User: What surface does this antibody Fv cover on its target, a bacterial DUF1330 domain-containing protein?

Target: MAKAYLISIYSEIHDTEKLKAYAADALPALQAHGATPLARGSEIVSKEGNKPLRAVVMEFDSMEAAKKAYGSEEYKGALAKLEGGVERQLFLIEGL

Starting Fv: VH: QITLKESGPTLVKPTQTLTLTCTFSGFSLDTKGIKASWIRQPPGKALEWLASINDNDKKYYNPSLKSRLTVTKDTSKNQVVLTMTNMDPVDTATYYCARERQGYFDYWGQGTLVTVSS VL: DIQMTQSPSSLSTSVGDRVTITCRASQDVSQNLAWYQQKPGKAPKLLIYDASTLQSGVASRFSGSGSGTDFTFTISSLQPEDVATYFCQQQYITAPTFGQGTKLEIK

Expert: It covers a patch of strands, loops and some helix, where charged and polar side chains mix with hydrophobic ones. Every structure and outcome here is computed, with nothing measured experimentally. Binder residues are labelled heavy or light, and numbering runs sequentially along each chain rather than following an antibody scheme.

User: Does heavy K58→R improve predicted binding, or is it a liability?

Expert: It's a severe liability against the starting design, our reference. This CDR-H2 lysine forms a salt bridge with target E87. Arginine yields no reliable pose, suggesting that charge alone is insufficient.

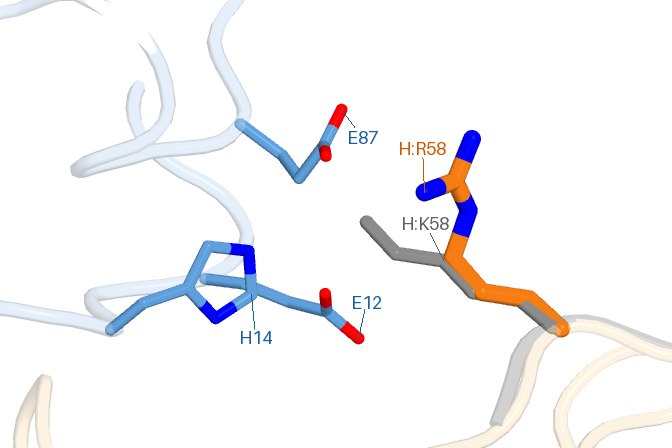
Heavy K58→R is overlaid on the reference pose near target E12, H14 and E87, with the old side chain gray, the new orange and target residues blue. Each close-up shows one of several predicted models, with close polar atoms joined by dashes; some don't hold up in repeat predictions, and the text doesn't count them.

User: With light I93→N, is the predicted binder stronger or weaker?

Expert: Much weaker. The CDR-L3 isoleucine grazes target I13 and T16, and with asparagine the Fv's placement is uncertain. A polar amide may be a poor neighbour for target I13.

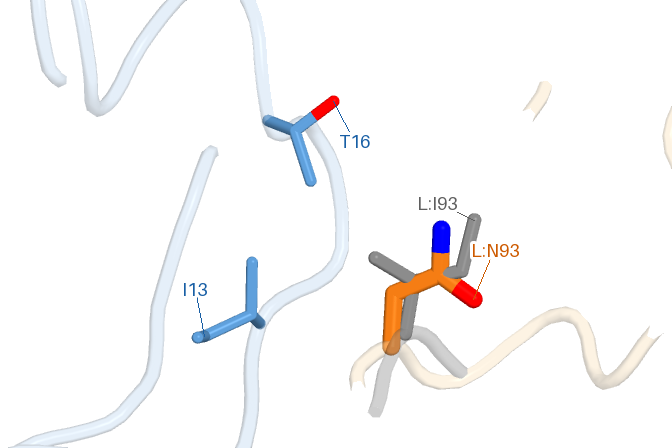
Light I93→N is shown with target I13 and T16.

User: Would you expect heavy Y60→R to loosen the hold?

Expert: Yes, the modelled hold loosens sharply. The CDR-H2 tyrosine rests against target E12 and hydrogen-bonds to it. Arginine gives no dependable pose despite its complementary charge, so the ring's fit probably matters.

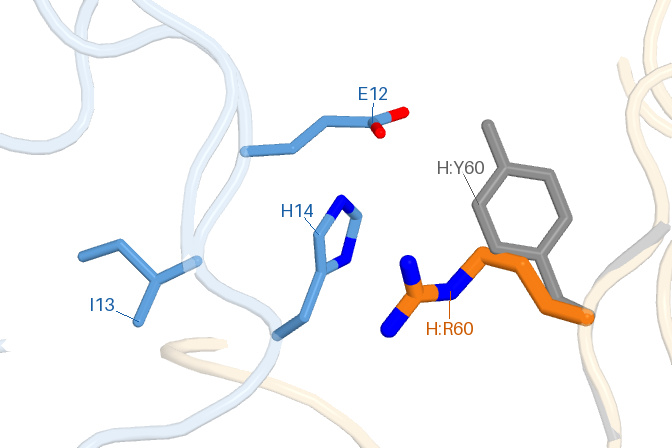
Heavy Y60→R is overlaid on the reference pose near target E12, I13 and H14.

User: Does heavy K35→H help or hurt predicted binding?

Expert: It hurts badly. The CDR-H1 lysine makes a salt bridge with target E12, and this candidate has no trustworthy pose. Histidine, shorter and mostly neutral, probably cannot replace that pairing.

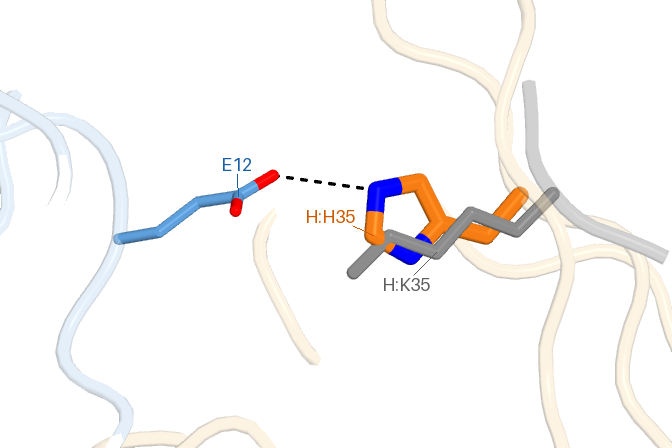
Heavy K35→H is shown with target E12.

User: Would light Y92→R make a stronger or weaker binder?

Expert: Weaker, by prediction. The CDR-L3 tyrosine lies against target I13 and L53. Arginine leaves the pose unresolved, plausibly because charge suits this hydrophobic patch poorly.

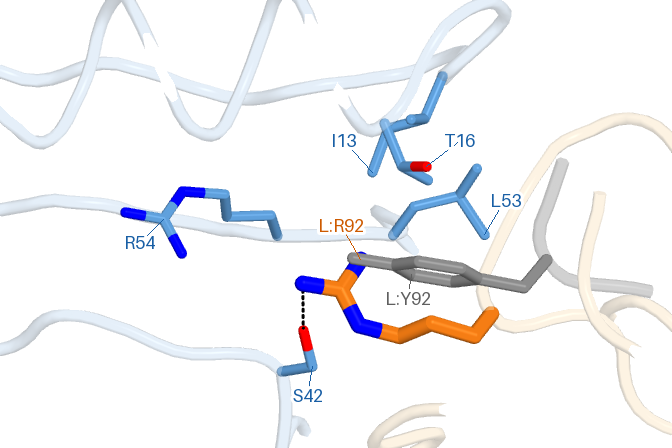
Light Y92→R is shown with target I13, S42 and L53.

User: Should heavy Q102→N / light S30→Y loosen the hold?

Expert: No, the predicted hold tightens, and this candidate becomes the reference. In CDR-H3, glutamine touches target N50, whereas asparagine lies against target K51 and hydrogen-bonds to its backbone. In CDR-L1, tyrosine keeps serine's contact with target S42 but loses the hydrogen bond to its backbone. Light S67 also loses its bond to target E43. Neither substitution can take sole credit.

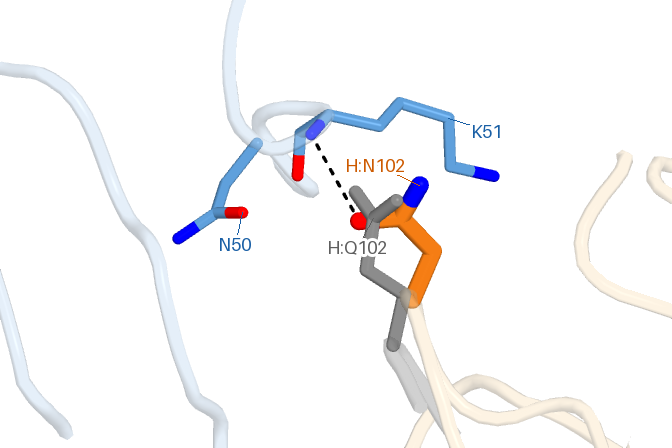
Heavy Q102→N is shown with target N50 and K51.

User: Is light I93→V an improvement or a liability?

Expert: A predicted improvement, and it carries forward. Where isoleucine only brushes target I13 and T16, valine settles against I13. A smaller side chain that stays hydrophobic seems to fit better.

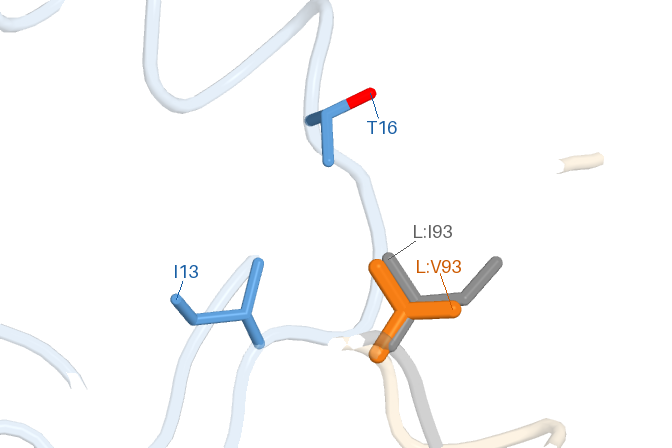
Light I93→V is shown with target I13 and T16.

User: With heavy K32→S, is computed binding stronger or weaker?

Expert: Weaker, so the reference stays. Either CDR-H1 residue only skims target N50, and heavy K58 gains a salt bridge with target E12. These contacts don't explain the decline.

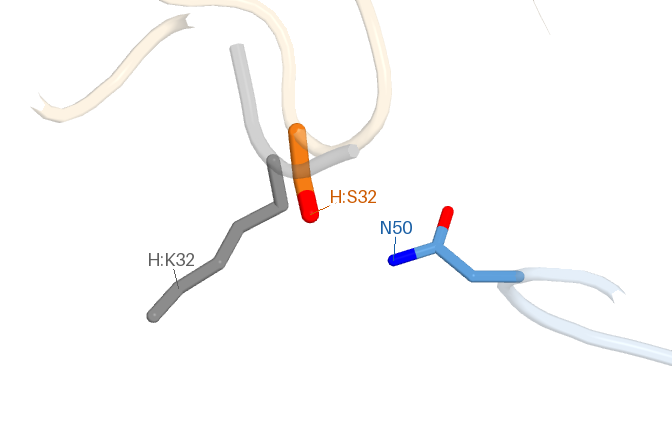
Heavy K32→S is shown with target N50.

User: Would you expect heavy G33→P / heavy K35→N to loosen the grip?

Expert: Yes, it loosens in the model. Proline loses glycine's faint touch on target N50, and asparagine loses the salt bridge to target E12. Light D50 and Y92 stop packing against target K51 and T16, respectively, although heavy K58 gains a bridge to target E12 and light Y92 a hydrogen bond to target S42. Losing the lysine is a plausible cause, but proline may contribute.

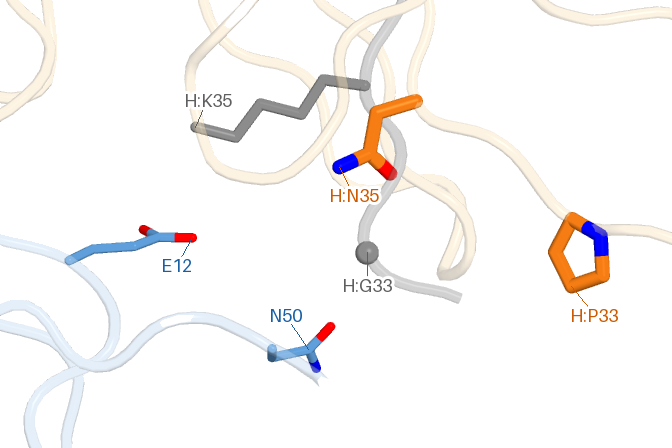
Heavy G33→P / heavy K35→N is shown with target E12 and N50.

User: Does light P96→R help or hurt predicted binding?

Expert: It helps, and joins the reference. The CDR-L3 proline has no consistent target contact, while arginine just reaches target E12. Light Q31 loses its hydrogen bond to the target I44 backbone, and light Y92 its packing against target T16. Charge attraction may contribute, but the contacts leave the gain largely unexplained.

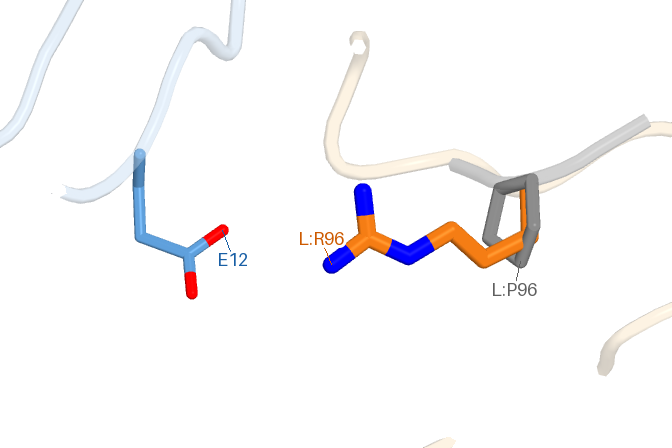
Light P96→R is shown with target E12.

User: Would you call light Y92→V / light T94→N stronger or weaker?

Expert: Far weaker in prediction, with no credible pose. The tyrosine covers target I13 and L53, while the threonine, also in CDR-L3, hydrogen-bonds to target E12, H14 and the I13 backbone. Valine may be too small, though the two effects cannot be separated.

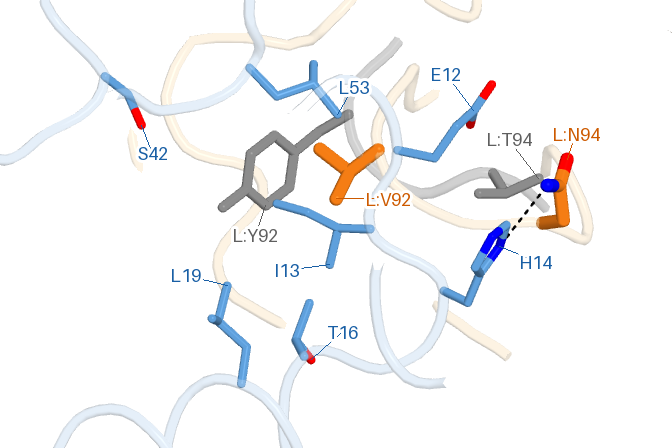
Light Y92→V / light T94→N is shown with target E12, I13, H14 and L53.

User: Should heavy K32→S / light Q31→D loosen the hold?

Expert: No, the predicted hold is about the same, so neither is kept. Serine hydrogen-bonds to target N50, where lysine has no stable contact. In CDR-L1, aspartate trades glutamine's bond to the target S42 backbone for a salt bridge with target K51. That may offset the cost serine shows alone, though the reference has since changed.

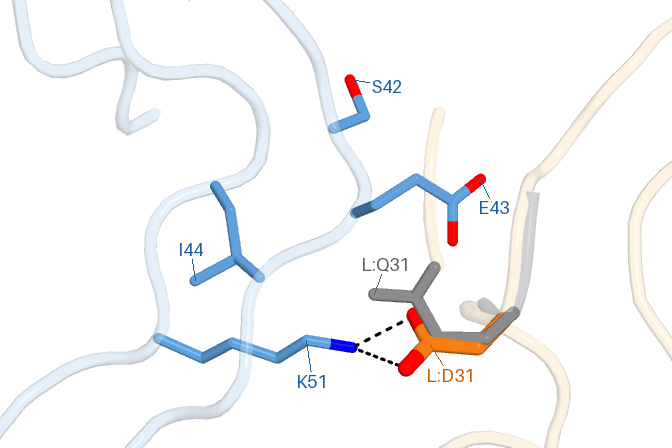
Light Q31→D is shown with target S42, E43, I44 and K51.

User: Does heavy G33→T improve predicted binding, or is it a liability?

Expert: Neither; it's neutral, and glycine stays. Threonine makes fuller contact with target N50, and light Q31 regains its bond to the target I44 backbone, without evident benefit.

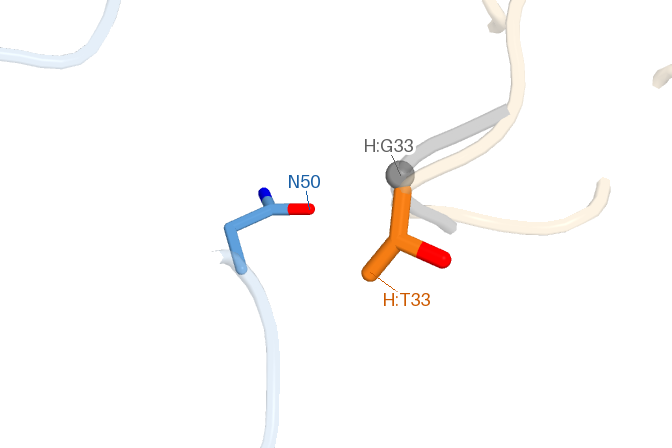
Heavy G33→T is shown with target N50.

User: With light Y30→R / light Y92→S, is the modelled binder stronger or weaker?

Expert: Much weaker. Arginine preserves the contact with target S42, but serine scarcely reaches target I13 and L53. Light Q27 and Q31 lose their hydrogen bonds to target T16 and the S42 backbone, respectively. Uncovering the hydrophobic patch is a likely cause, although this candidate doesn't isolate it.

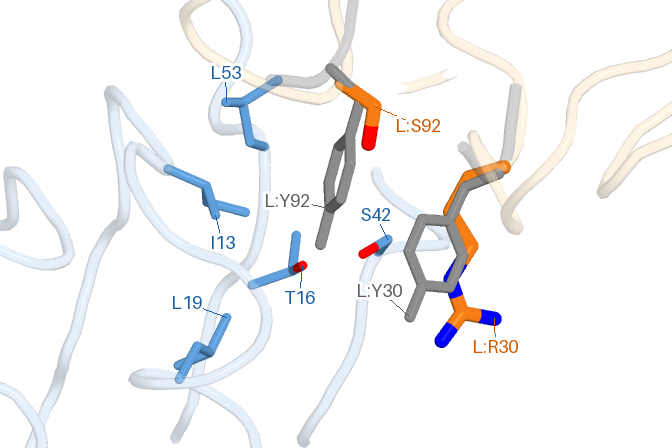
Light Y30→R / light Y92→S is shown with target I13, T16, S42 and L53.

User: Would you expect heavy N102→E / light R96→K to loosen the hold?

Expert: No, the computed hold is essentially unchanged, and the reference stands. Glutamate keeps asparagine's contacts with target K51 and adds target N50. Lysine loses arginine's marginal touch on target E12, while light V93 gains packing against target I13. Preserving the backbone bond and the positive charge may explain the tolerance.

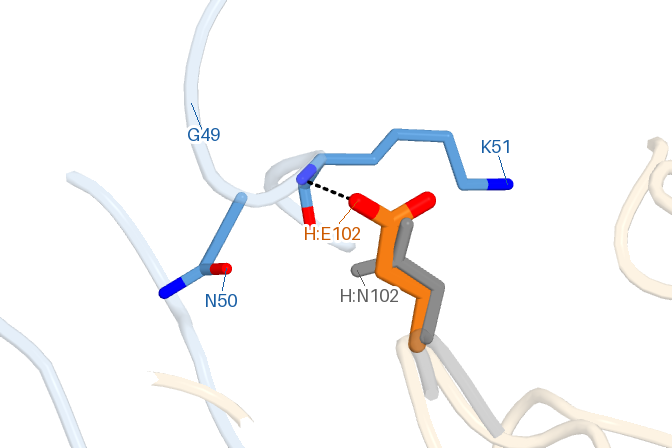
Heavy N102→E is shown with target G49, N50 and K51.

User: Does heavy N102→Q / light T94→I help or hurt?

Expert: Neither; predicted binding is similar, so the pair is not adopted. Glutamine shifts its packing to target N50 but still bonds to the target K51 backbone. Isoleucine loses threonine's side-chain hydrogen bonds yet retains backbone pairing with target I13 and contact with H14, which may suffice. Light V93 gains packing against target I13, heavy Y60 loses packing against target E12, and light D50 loses its salt bridge and packing with target K51.

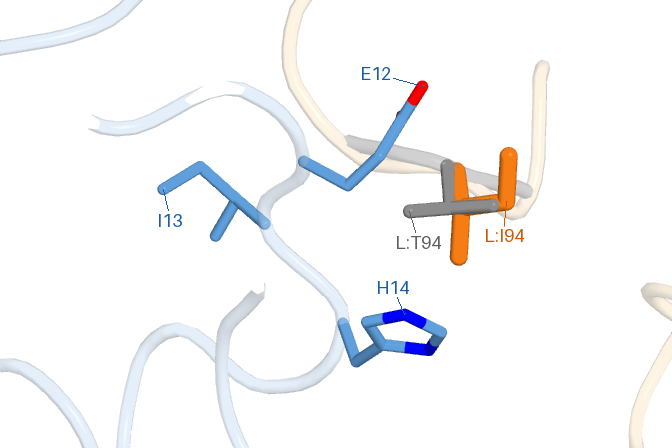
Light T94→I is shown with target E12, I13 and H14.

User: Would light N32→R give stronger or weaker predicted binding?

Expert: Comparable to before, so asparagine remains. In CDR-L1 it hydrogen-bonds to target K51. Arginine lies against that lysine and bonds to the target P52 backbone, while heavy N102 and light D50 stop packing against target K51. The new contacts may balance those losses and the charge repulsion.

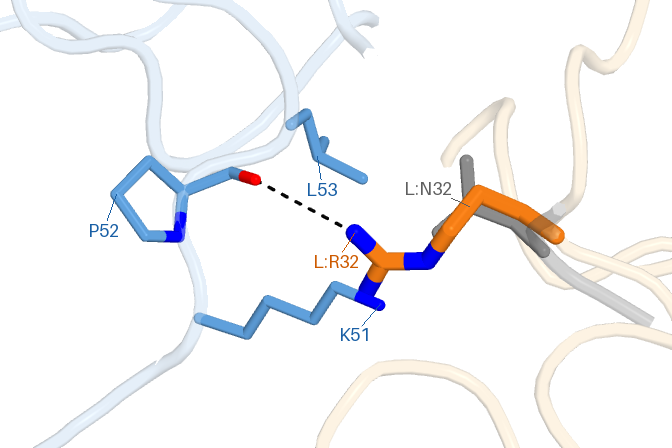
Light N32→R is shown with target K51, P52 and L53.

User: Should light Y30→W loosen the grip?

Expert: No, the expected grip is much the same, and tyrosine stays. Tryptophan extends the contact from target S42 to E43, and light Q31 moves its hydrogen bond from the backbone of target S42 to that of I44. The larger ring brings no apparent advantage.

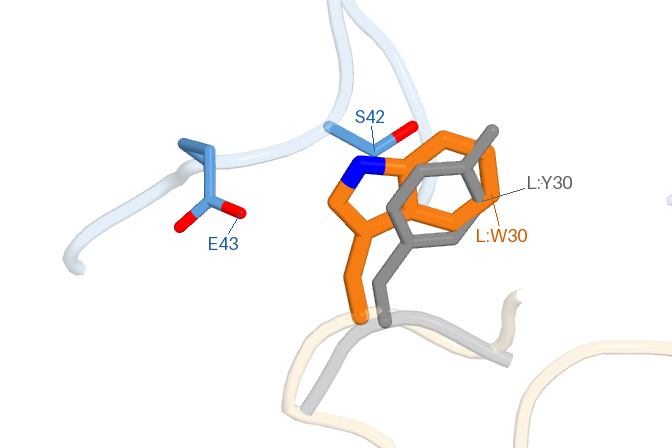
Light Y30→W is shown with target S42 and E43.

User: Which candidate ranks highest overall?

Expert: The one carrying heavy Q102→N / light S30→Y / light I93→V / light P96→R. It is predicted to bind far better than the start, with a confidently modelled interface.

Its sequence: VH: QITLKESGPTLVKPTQTLTLTCTFSGFSLDTKGIKASWIRQPPGKALEWLASINDNDKKYYNPSLKSRLTVTKDTSKNQVVLTMTNMDPVDTATYYCARERNGYFDYWGQGTLVTVSS VL: DIQMTQSPSSLSTSVGDRVTITCRASQDVYQNLAWYQQKPGKAPKLLIYDASTLQSGVASRFSGSGSGTDFTFTISSLQPEDVATYFCQQQYVTARTFGQGTKLEIK

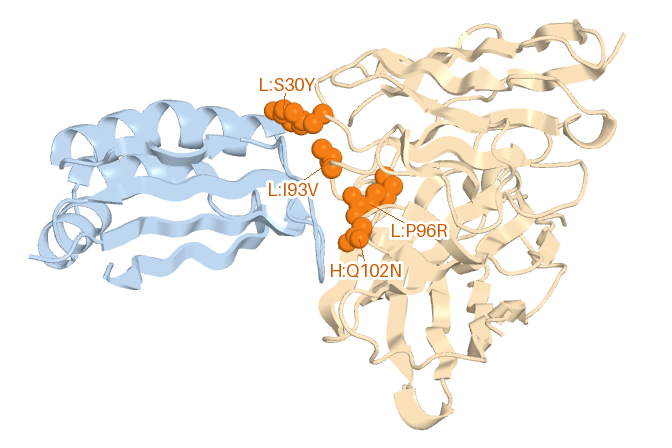
The whole final complex shows the target in pale blue and the binder in pale orange, with side chains that differ from the start as orange spheres.

User: What does this target want from a binder?

Expert: The predictions favor lysines at heavy 35 and 58 to pair with target E12 and E87, with tyrosine at heavy 60 contacting both. Around target I13 and L53, they favor tyrosine at light 92, compact hydrophobic valine at light 93, and backbone pairing from light 94. Positive charge appears useful at light 96, and target K51 is met by polar or acidic partners at heavy 102, light 32 and light 50.

There is latitude for either tyrosine or tryptophan at light 30, and apparently for an amide or acid at heavy 102. The predictions argue against replacing the heavy-chain anchors, even with a like charge, and against putting small, charged or strongly polar residues at light 92 or a polar amide at light 93.